# Mutating an antibody Fv against a winged helix-turn-helix protein

The binder covers a largely helical face of its target, a winged helix-turn-helix domain-containing protein from Micrococcales. The patch extends into neighbouring loops and a strand, and mixes positively charged arginines with aliphatic and aromatic side chains. All structures and binding effects described here are inferred by computation, and none has been measured.

Target sequence: MPEDTTLHVGRCVLDPVARELTCDGEPVQLSPRELQLAHLLMSHADRVVTRREALEAVWGSAARENVLDVYIRYLRARLGADAIATARGIGYRFLG

Starting Fv: VH: QVQLQESGPGLVAPSQSLSITCTVSGFSLSKNEMNWVRQPPGKGLEWLGMINAYEFTFYNSALKSRLSISKDNSKSQVFLKMNSLHTDDTARYYCAREYNSERFYWGQGTTLTVSS VL: DIVLTQSPASLSASVGETVTITCRASGNILDILAWYQQKQGKSPQLLVYSSSNLADGVPSRFSGSGSGTQYSLKINSLQPEDFGSYYCQHSLDLPATFGGGTKLEIK

Backbone model:
Amino acid sequence: MPEDTTLHVGRCVLDPVARELTCDGEPVQLSPRELQLAHLLMSHADRVVTRREALEAVWGSAARENVLDVYIRYLRARLGADAIATARGIGYRFLG
Amino acid sequence: QVQLQESGPGLVAPSQSLSITCTVSGFSLSKNEMNWVRQPPGKGLEWLGMINAYEFTFYNSALKSRLSISKDNSKSQVFLKMNSLHTDDTARYYCAREYNSERFYWGQGTTLTVSS
Amino acid sequence: DIVLTQSPASLSASVGETVTITCRASGNILDILAWYQQKQGKSPQLLVYSSSNLADGVPSRFSGSGSGTQYSLKINSLQPEDFGSYYCQHSLDLPATFGGGTKLEIK
Repeated sequence: MPEDTTLHVGRCVLDPVARELTCDGEPVQLSPRELQLAHLLMSHADRVVTRREALEAVWGSAARENVLDVYIRYLRARLGADAIATARGIGYRFLG
Repeated sequence: QVQLQESGPGLVAPSQSLSITCTVSGFSLSKNEMNWVRQPPGKGLEWLGMINAYEFTFYNSALKSRLSISKDNSKSQVFLKMNSLHTDDTARYYCAREYNSERFYWGQGTTLTVSS
Repeated sequence: DIVLTQSPASLSASVGETVTITCRASGNILDILAWYQQKQGKSPQLLVYSSSNLADGVPSRFSGSGSGTQYSLKINSLQPEDFGSYYCQHSLDLPATFGGGTKLEIK
């Protein structure tokens, strides 16, 4: 039996199998890496995801840390500035 | 020490299916992203798709309906399948290890000819 | 999709000359651009990653530079073994895309 794959956080619903994100019922177009990052953050929306954890899951263990920060900006541009909270010095939390 | 070796059928008729195996050593598939790229004779490089450490797959949108990538971590093997072959699919096919989303390390490639 | 526009498509130069190959990206790739050399009948071999980092074993006459959307590969003091094809590549996001290639011929 497959795990429940549909994620509901705030305004946003992600179906990772269909690779479809909607927020307020409207489709949101994401690049593949944006989708992977959104999926990770939404899967752990009950906590802050650390910068290292997010970077390793999406890009790899030695990838440059500024890549994560840029992709968080990309997600905020698509979803709204308040969709993702920064926990300064720690990481990010998806709010939706 | 890191090695990637592709093996495939060499010659296939149109409308049939391609299956190519990439066998790797010197690193763990469970922690690495693997890519497939092809190069038609005398032409440039075309990305086909990738499989990440968590078996999430992404494909070239023009070829997506015909492609399937999978892997077996315990055998250190990555698989490329392509259905409904055309003569245009004649190319050298490479697997490549992607390191930190910034560079590829390539196998030697295997040639596929699609011909009646 | 990020399109990489590589120029020139072909280039002819003499041993000892300096040549420059350019690669322009259609969007920001965060300086994550690689250069590969491909000899006839061989697989591509990494020369440069992340715009300017020389891969292990690559001669210092090769150098990469650039930022934003404009990148270059420079070969100083061209040697006979440098002929072949050169490709730029982006892989930060997907699809990974390649420049169209530059065939370098030695006079």

Numbering runs sequentially along each chain. Binder residues carry the prefix VH or VL, and residues without one belong to the target. Each mutant is compared with the template, the best design so far, which at first is the starting Fv.

## VL Leu92→Asp

VL Leu92→Asp gives a far poorer predicted binder. In the template, this CDR-L3 leucine rests against Val67 and Tyr71, while its backbone hydrogen-bonds to Arg33. The mutant cannot be placed reliably on the target, perhaps because a carboxylate is costly to bury against that hydrophobic pair.

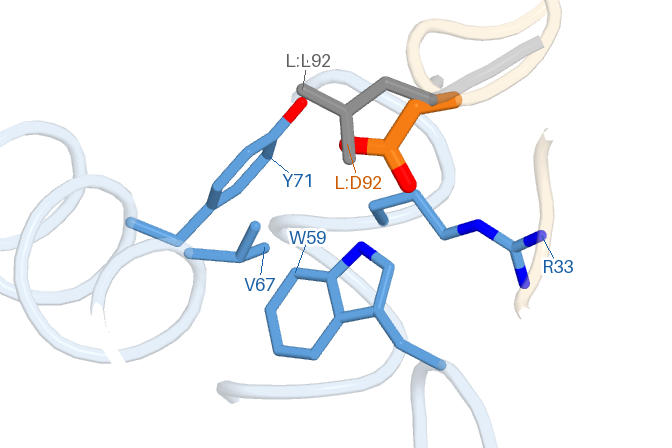
VL Leu92→Asp is overlaid on the template pose near Arg33, Trp59, Val67 and Tyr71, with the old side chain gray, the new one orange and target residues blue. Only one of the repeated predictions is pictured each time, with dashes for its possible hydrogen bonds; the text counts only contacts that most of the models share.

## VL Leu92→Ala

With VL Leu92→Ala, the Fv is predicted to bind much more weakly, and no dependable binding mode emerges. Alanine adds no charge, but its methyl group cannot reach as far as leucine. Filling the space beside Val67 and Tyr71 therefore seems to matter in itself.

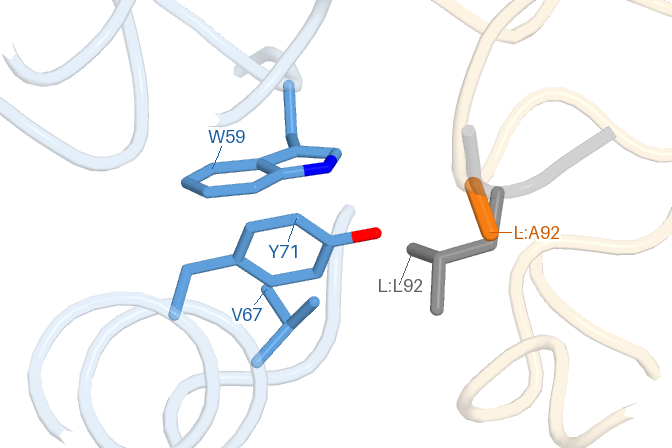
VL Leu92→Ala is shown with Trp59, Val67 and Tyr71.

## VH Phe56→Trp

VH Phe56→Trp is predicted to boost binding. The CDR-H2 phenylalanine touches only Arg19, whereas tryptophan keeps that contact and spreads onto Pro16, Leu35, Gln36 and His39. The larger indole probably covers surface that a phenyl ring leaves exposed. This mutant becomes the template.

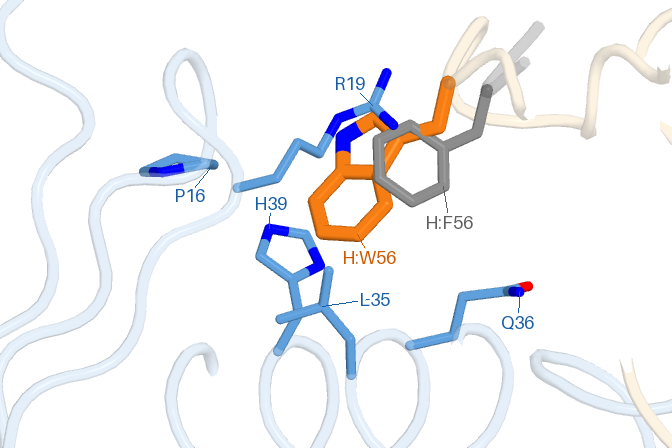
VH Phe56→Trp is shown among Pro16, Arg19, Leu35, Gln36 and His39.

## VH Thr57→Val

VH Thr57→Val leaves predicted binding about the same. This CDR-H2 residue hydrogen-bonds to Arg19 through its backbone, and the similarly shaped valine does likewise. The hydroxyl appears dispensable in this template, which keeps its threonine.

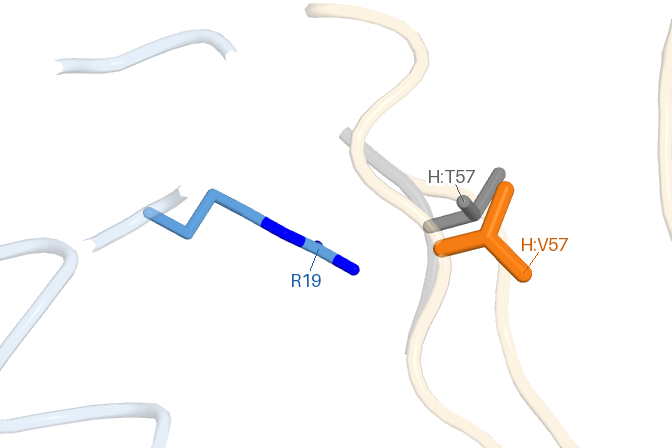
VH Thr57→Val is shown beside Arg19.

## VL Leu92→Met

The VL Leu92→Met mutant is expected to be a weaker binder. Methionine preserves the contact with Tyr71 and the backbone hydrogen bond, which in the current template goes to Trp59, but it loses Val67. It costs less than aspartate or alanine did in the starting Fv. Together, the substitutions suggest that nonpolar bulk is needed and that leucine's branched shape supplies it best.

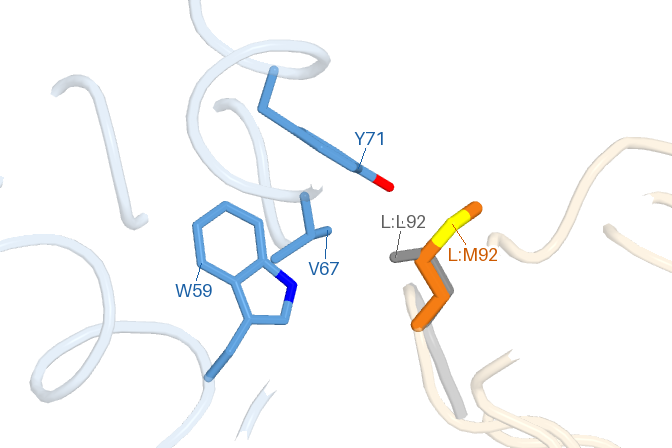
VL Leu92→Met is shown with Trp59, Val67 and Tyr71.

## VH Phe58→Glu

Predicted binding is essentially unchanged by VH Phe58→Glu. The CDR-H2 phenylalanine lies against Pro32 and Gln36; glutamate retains Pro32, gives up Gln36 and forms a salt bridge with Arg19. Elsewhere, VH Tyr54 meets Ala57 and VL Leu94 meets Arg33, while VH Trp56 loses Pro16. The gains and losses seem to cancel, and the change is not kept.

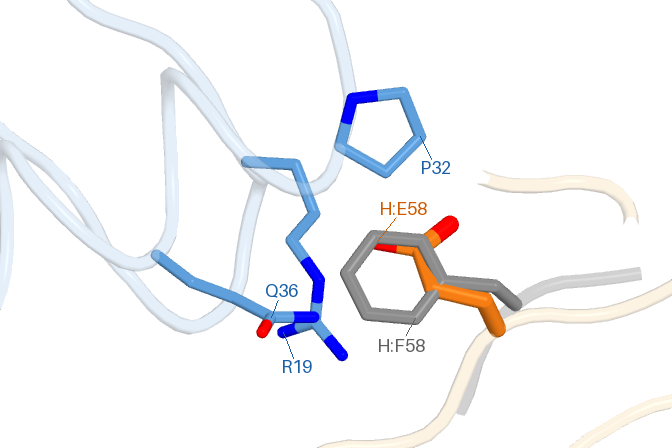
VH Phe58→Glu is shown with Arg19, Pro32 and Gln36.

## VL Asp93→Asn

VL Asp93→Asn is predicted to diminish binding sharply. The CDR-L3 aspartate hydrogen-bonds to Ser31, Tyr71 and the backbone of Arg33, and also nestles against Arg33 and Tyr71. The mutant's position on the target is uncertain. Asparagine is nearly the same size, but is neutral and replaces an acceptor oxygen with a donor, so this site probably needs the full carboxylate.

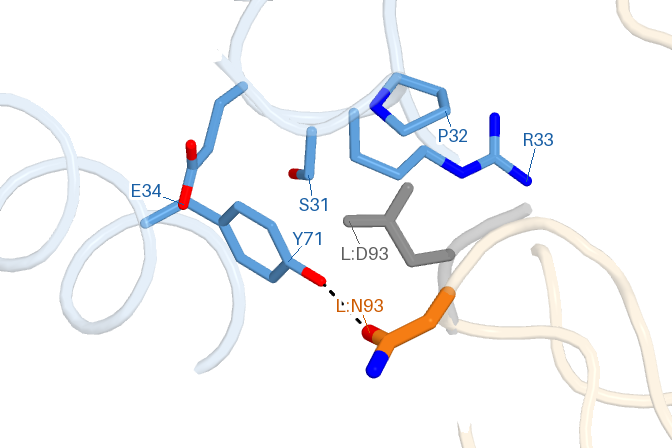
VL Asp93→Asn is shown with Ser31, Pro32, Arg33, Glu34 and Tyr71.

## VL Ile32→Leu

VL Ile32→Leu makes little difference to predicted binding. The CDR-L1 isoleucine only grazes Arg64 and Val67, whereas leucine settles against Ala63 and Val67, and VL Asp31 gains packing with Arg64. However, VH Ser101 loses its hydrogen bonds to the Trp59 backbone, which may offset the closer fit. The template stands.

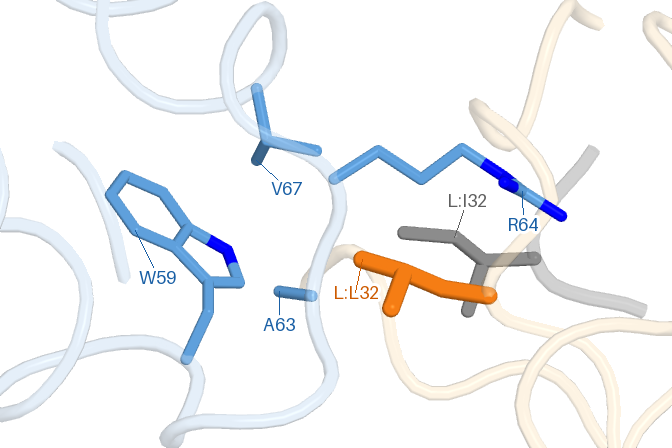
VL Ile32→Leu is shown near Trp59, Ala63, Arg64 and Val67.

## VL Leu30→Val

Shortening the side chain with VL Leu30→Val yields a poorer predicted binder. This CDR-L1 leucine spans Val67 and Val70, but valine reaches only Val67. VL Asp31 gains packing with Arg64, apparently too little to make up for the lost hydrophobic contact.

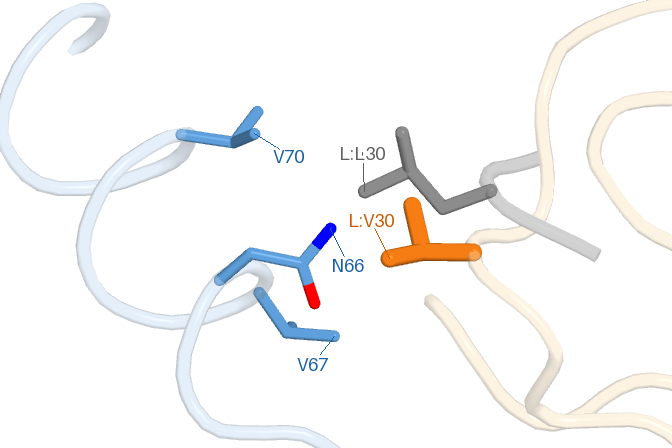
VL Leu30→Val is shown with Asn66, Val67 and Val70.

## VL Asp93→Thr

VL Asp93→Thr is expected to make a much weaker binder, and its complex cannot be modelled with confidence. A single hydroxyl is unlikely to satisfy Ser31, Tyr71 and the Arg33 backbone together. As with asparagine, the negative charge is gone, which supports the idea that polarity alone is insufficient here.

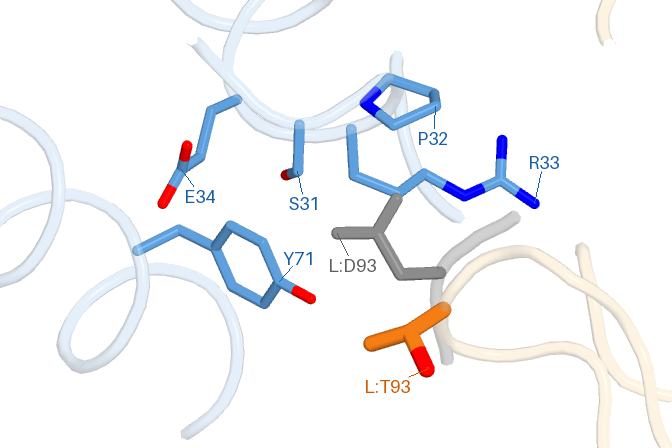
VL Asp93→Thr is shown with Ser31, Pro32, Arg33, Glu34 and Tyr71.

## VH Glu102→Trp

The VH Glu102→Trp mutant is predicted to bind about as tightly as the template. The CDR-H3 glutamate has no persistent contact with the target. Tryptophan reaches Ala63, and VL Ile32 gains Trp59, but VH Ser101 loses its hydrogen bonds to the Trp59 backbone. The added bulk seems merely to trade one interaction for another, and is not carried forward.

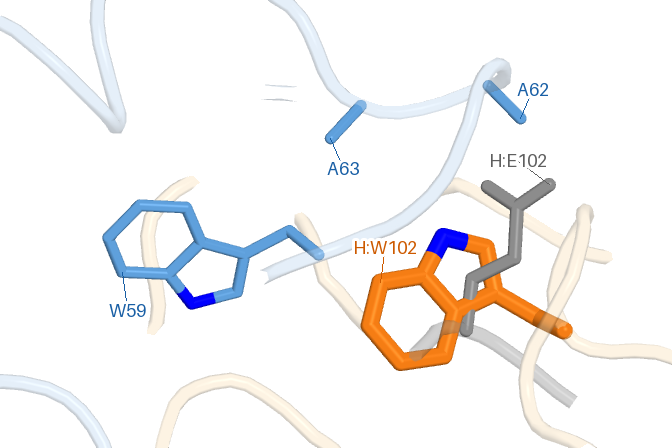
VH Glu102→Trp is shown near Trp59, Ala62 and Ala63, with the template overlaid on the mutant pose.

## VH Phe58→Lys

VH Phe58→Lys is predicted to bind far more weakly. The ring that meets Pro32 and Gln36 is gone, and the mutant finds no convincing placement. Since glutamate is tolerated here, losing the ring is unlikely to be the whole cause. Repulsion from Arg19, glutamate's salt-bridge partner, is a plausible explanation.

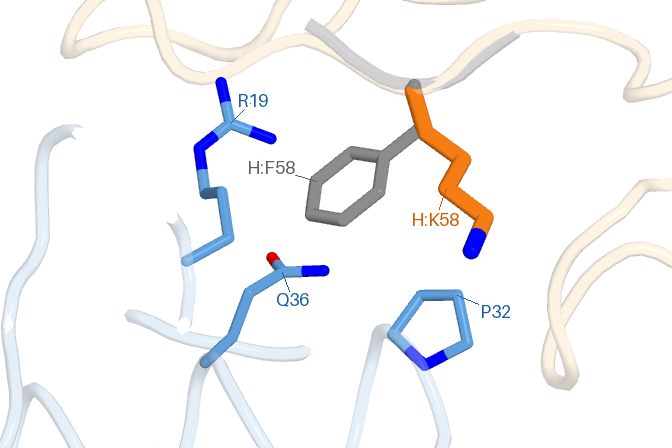
VH Phe58→Lys is overlaid on the template pose beside Arg19, Pro32 and Gln36.

## VH Trp56→Asp

A large loss of predicted binding follows VH Trp56→Asp, and the mutant's orientation is unresolved. Aspartate might pair with Arg19, but it is too small to replace the indole across Pro16, Leu35, Gln36 and His39. The order of tryptophan, then phenylalanine, then aspartate suggests that broad aromatic coverage counts for more here than complementary charge.

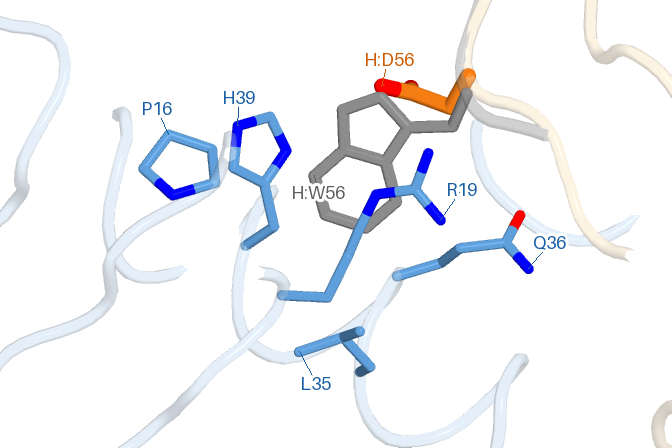
VH Trp56→Asp is overlaid on the template pose among Pro16, Arg19, Leu35, Gln36 and His39.

## VH Ser101→Glu

VH Ser101→Glu is a poorer predicted binder. The CDR-H3 serine sits against Trp59 and hydrogen-bonds to its backbone and to Arg33. Glutamate loses all of this and touches Ala62 instead, while VH Glu102 picks up Ala63. No salt bridge to Arg33 appears, so the longer, charged side chain probably does not fit where serine does.

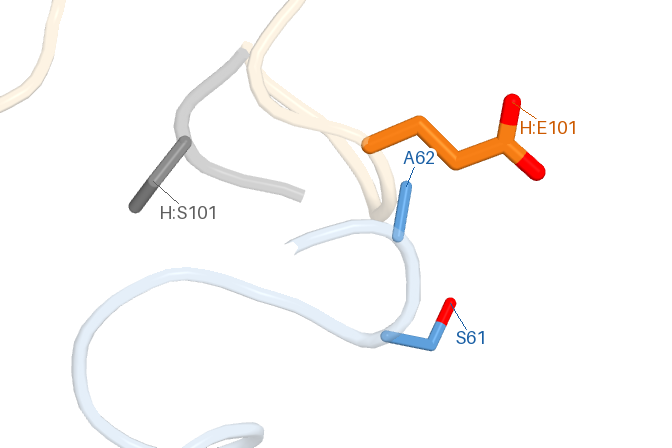
VH Ser101→Glu is shown near Ser61 and Ala62, with the template overlaid on the mutant pose.

## VL Ile32→Gln

VL Ile32→Gln neither boosts nor diminishes predicted binding appreciably. Like leucine, glutamine turns isoleucine's glancing contacts into closer ones with Ala63 and Val67. VH Ser101 again pays a price, losing its packing with Trp59 and a hydrogen bond to that residue's backbone. The position seems to accept polar and nonpolar side chains alike, and isoleucine stays.

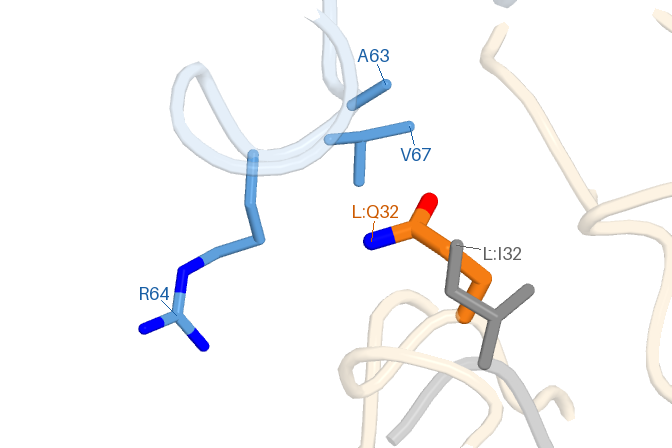
VL Ile32→Gln is shown with Ala63, Arg64 and Val67.

## VH Phe58→Arg

With VH Phe58→Arg, the Fv is expected to be a far weaker binder, and no trustworthy arrangement is found. Arginine's flat guanidinium evidently cannot stand in for the ring against Pro32 and Gln36. Both basic substitutions fare badly while the acidic one is tolerated, strengthening the inference that positive charge is unwelcome near Arg19.

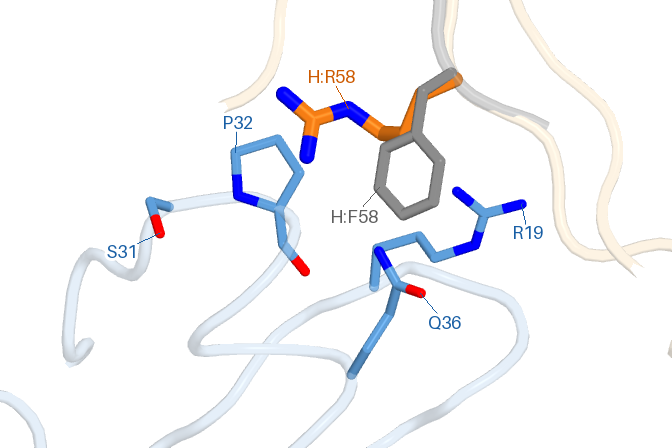
VH Phe58→Arg is overlaid on the template pose near Arg19, Ser31, Pro32 and Gln36.

## VL Leu94→Tyr

VL Leu94→Tyr is predicted to bind much more tightly. The CDR-L3 leucine touches only Pro32, whereas tyrosine lies against both Pro32 and Arg33. Aromatic rings pair well with proline rings and arginine side chains, which may explain the gain.

Nearby contacts shift too and may contribute. VH Ser101 exchanges its hydrogen bonds to the Trp59 backbone for one to the Val58 backbone, and its own backbone now bonds to Arg33. VL Ile32 gains contact with Trp59. This mutant becomes the template.

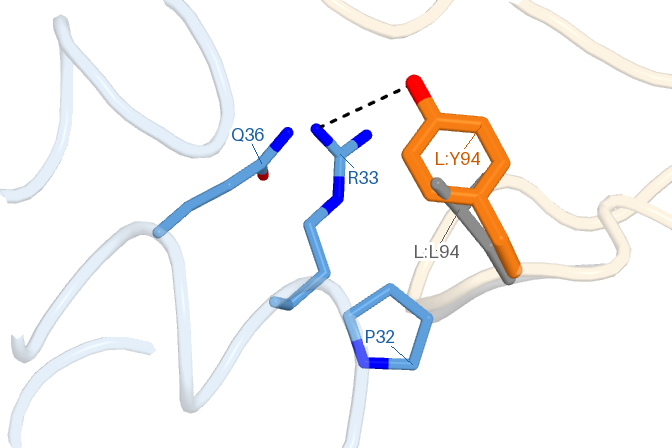
VL Leu94→Tyr is shown with Pro32, Arg33 and Gln36.

## VL Asp31→Leu

VL Asp31→Leu is predicted to diminish binding. In the template, this CDR-L1 aspartate forms a salt bridge with Arg64. Leucine still touches that arginine but cannot balance its charge, so the ion pair appears to be worth more than the nonpolar contact. The aspartate is retained.

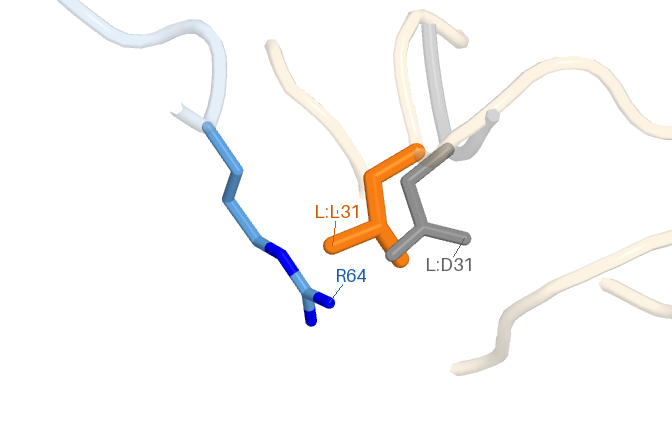
VL Asp31→Leu is shown beside Arg64.

## The final design and what the target wants

The best design overall carries VH Phe56→Trp + VL Leu94→Tyr. It is a far better predicted binder than the starting Fv, and its interface is modelled with confidence.

Final Fv: VH: QVQLQESGPGLVAPSQSLSITCTVSGFSLSKNEMNWVRQPPGKGLEWLGMINAYEWTFYNSALKSRLSISKDNSKSQVFLKMNSLHTDDTARYYCAREYNSERFYWGQGTTLTVSS VL: DIVLTQSPASLSASVGETVTITCRASGNILDILAWYQQKQGKSPQLLVYSSSNLADGVPSRFSGSGSGTQYSLKINSLQPEDFGSYYCQHSLDYPATFGGGTKLEIK

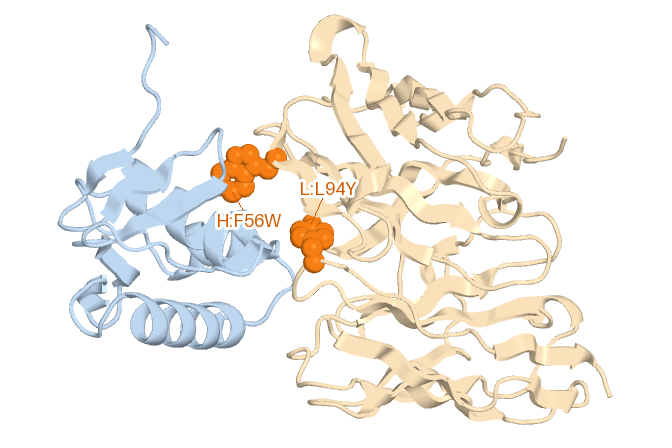
The whole final complex is shown with the target pale blue, the binder pale orange and the side chains that differ from the start as orange spheres.

The predictions favor a binder built around Arg33. VH Glu33 and VH Glu98 form salt bridges with it, although neither is tested by mutation. VL 93 needs aspartate to bond with Ser31, Tyr71 and the Arg33 backbone, and VH 101 prefers small serine to glutamate. At VL 31, an acidic partner for Arg64 is favored.

Large aromatics give the predicted gains: tryptophan at VH 56, over Pro16, Arg19, Leu35, Gln36 and His39, and tyrosine at VL 94, against Pro32 and Arg33. The hydrophobic patch of Val67, Val70 and Tyr71 is best served by leucines at VL 30 and VL 92. VH 57, VH 102 and VL 32 tolerate the changes tried without benefiting, and VH 58 accepts phenylalanine or glutamate.

The predictions argue against positive charge at VH 58, removing the carboxylate at VL 93 or VL 31, shortening either leucine, and putting aspartate at VH 56 or VL 92. Despite the target's arginines, acidic side chains are favored only where they have a well-placed partner and do not displace essential packing.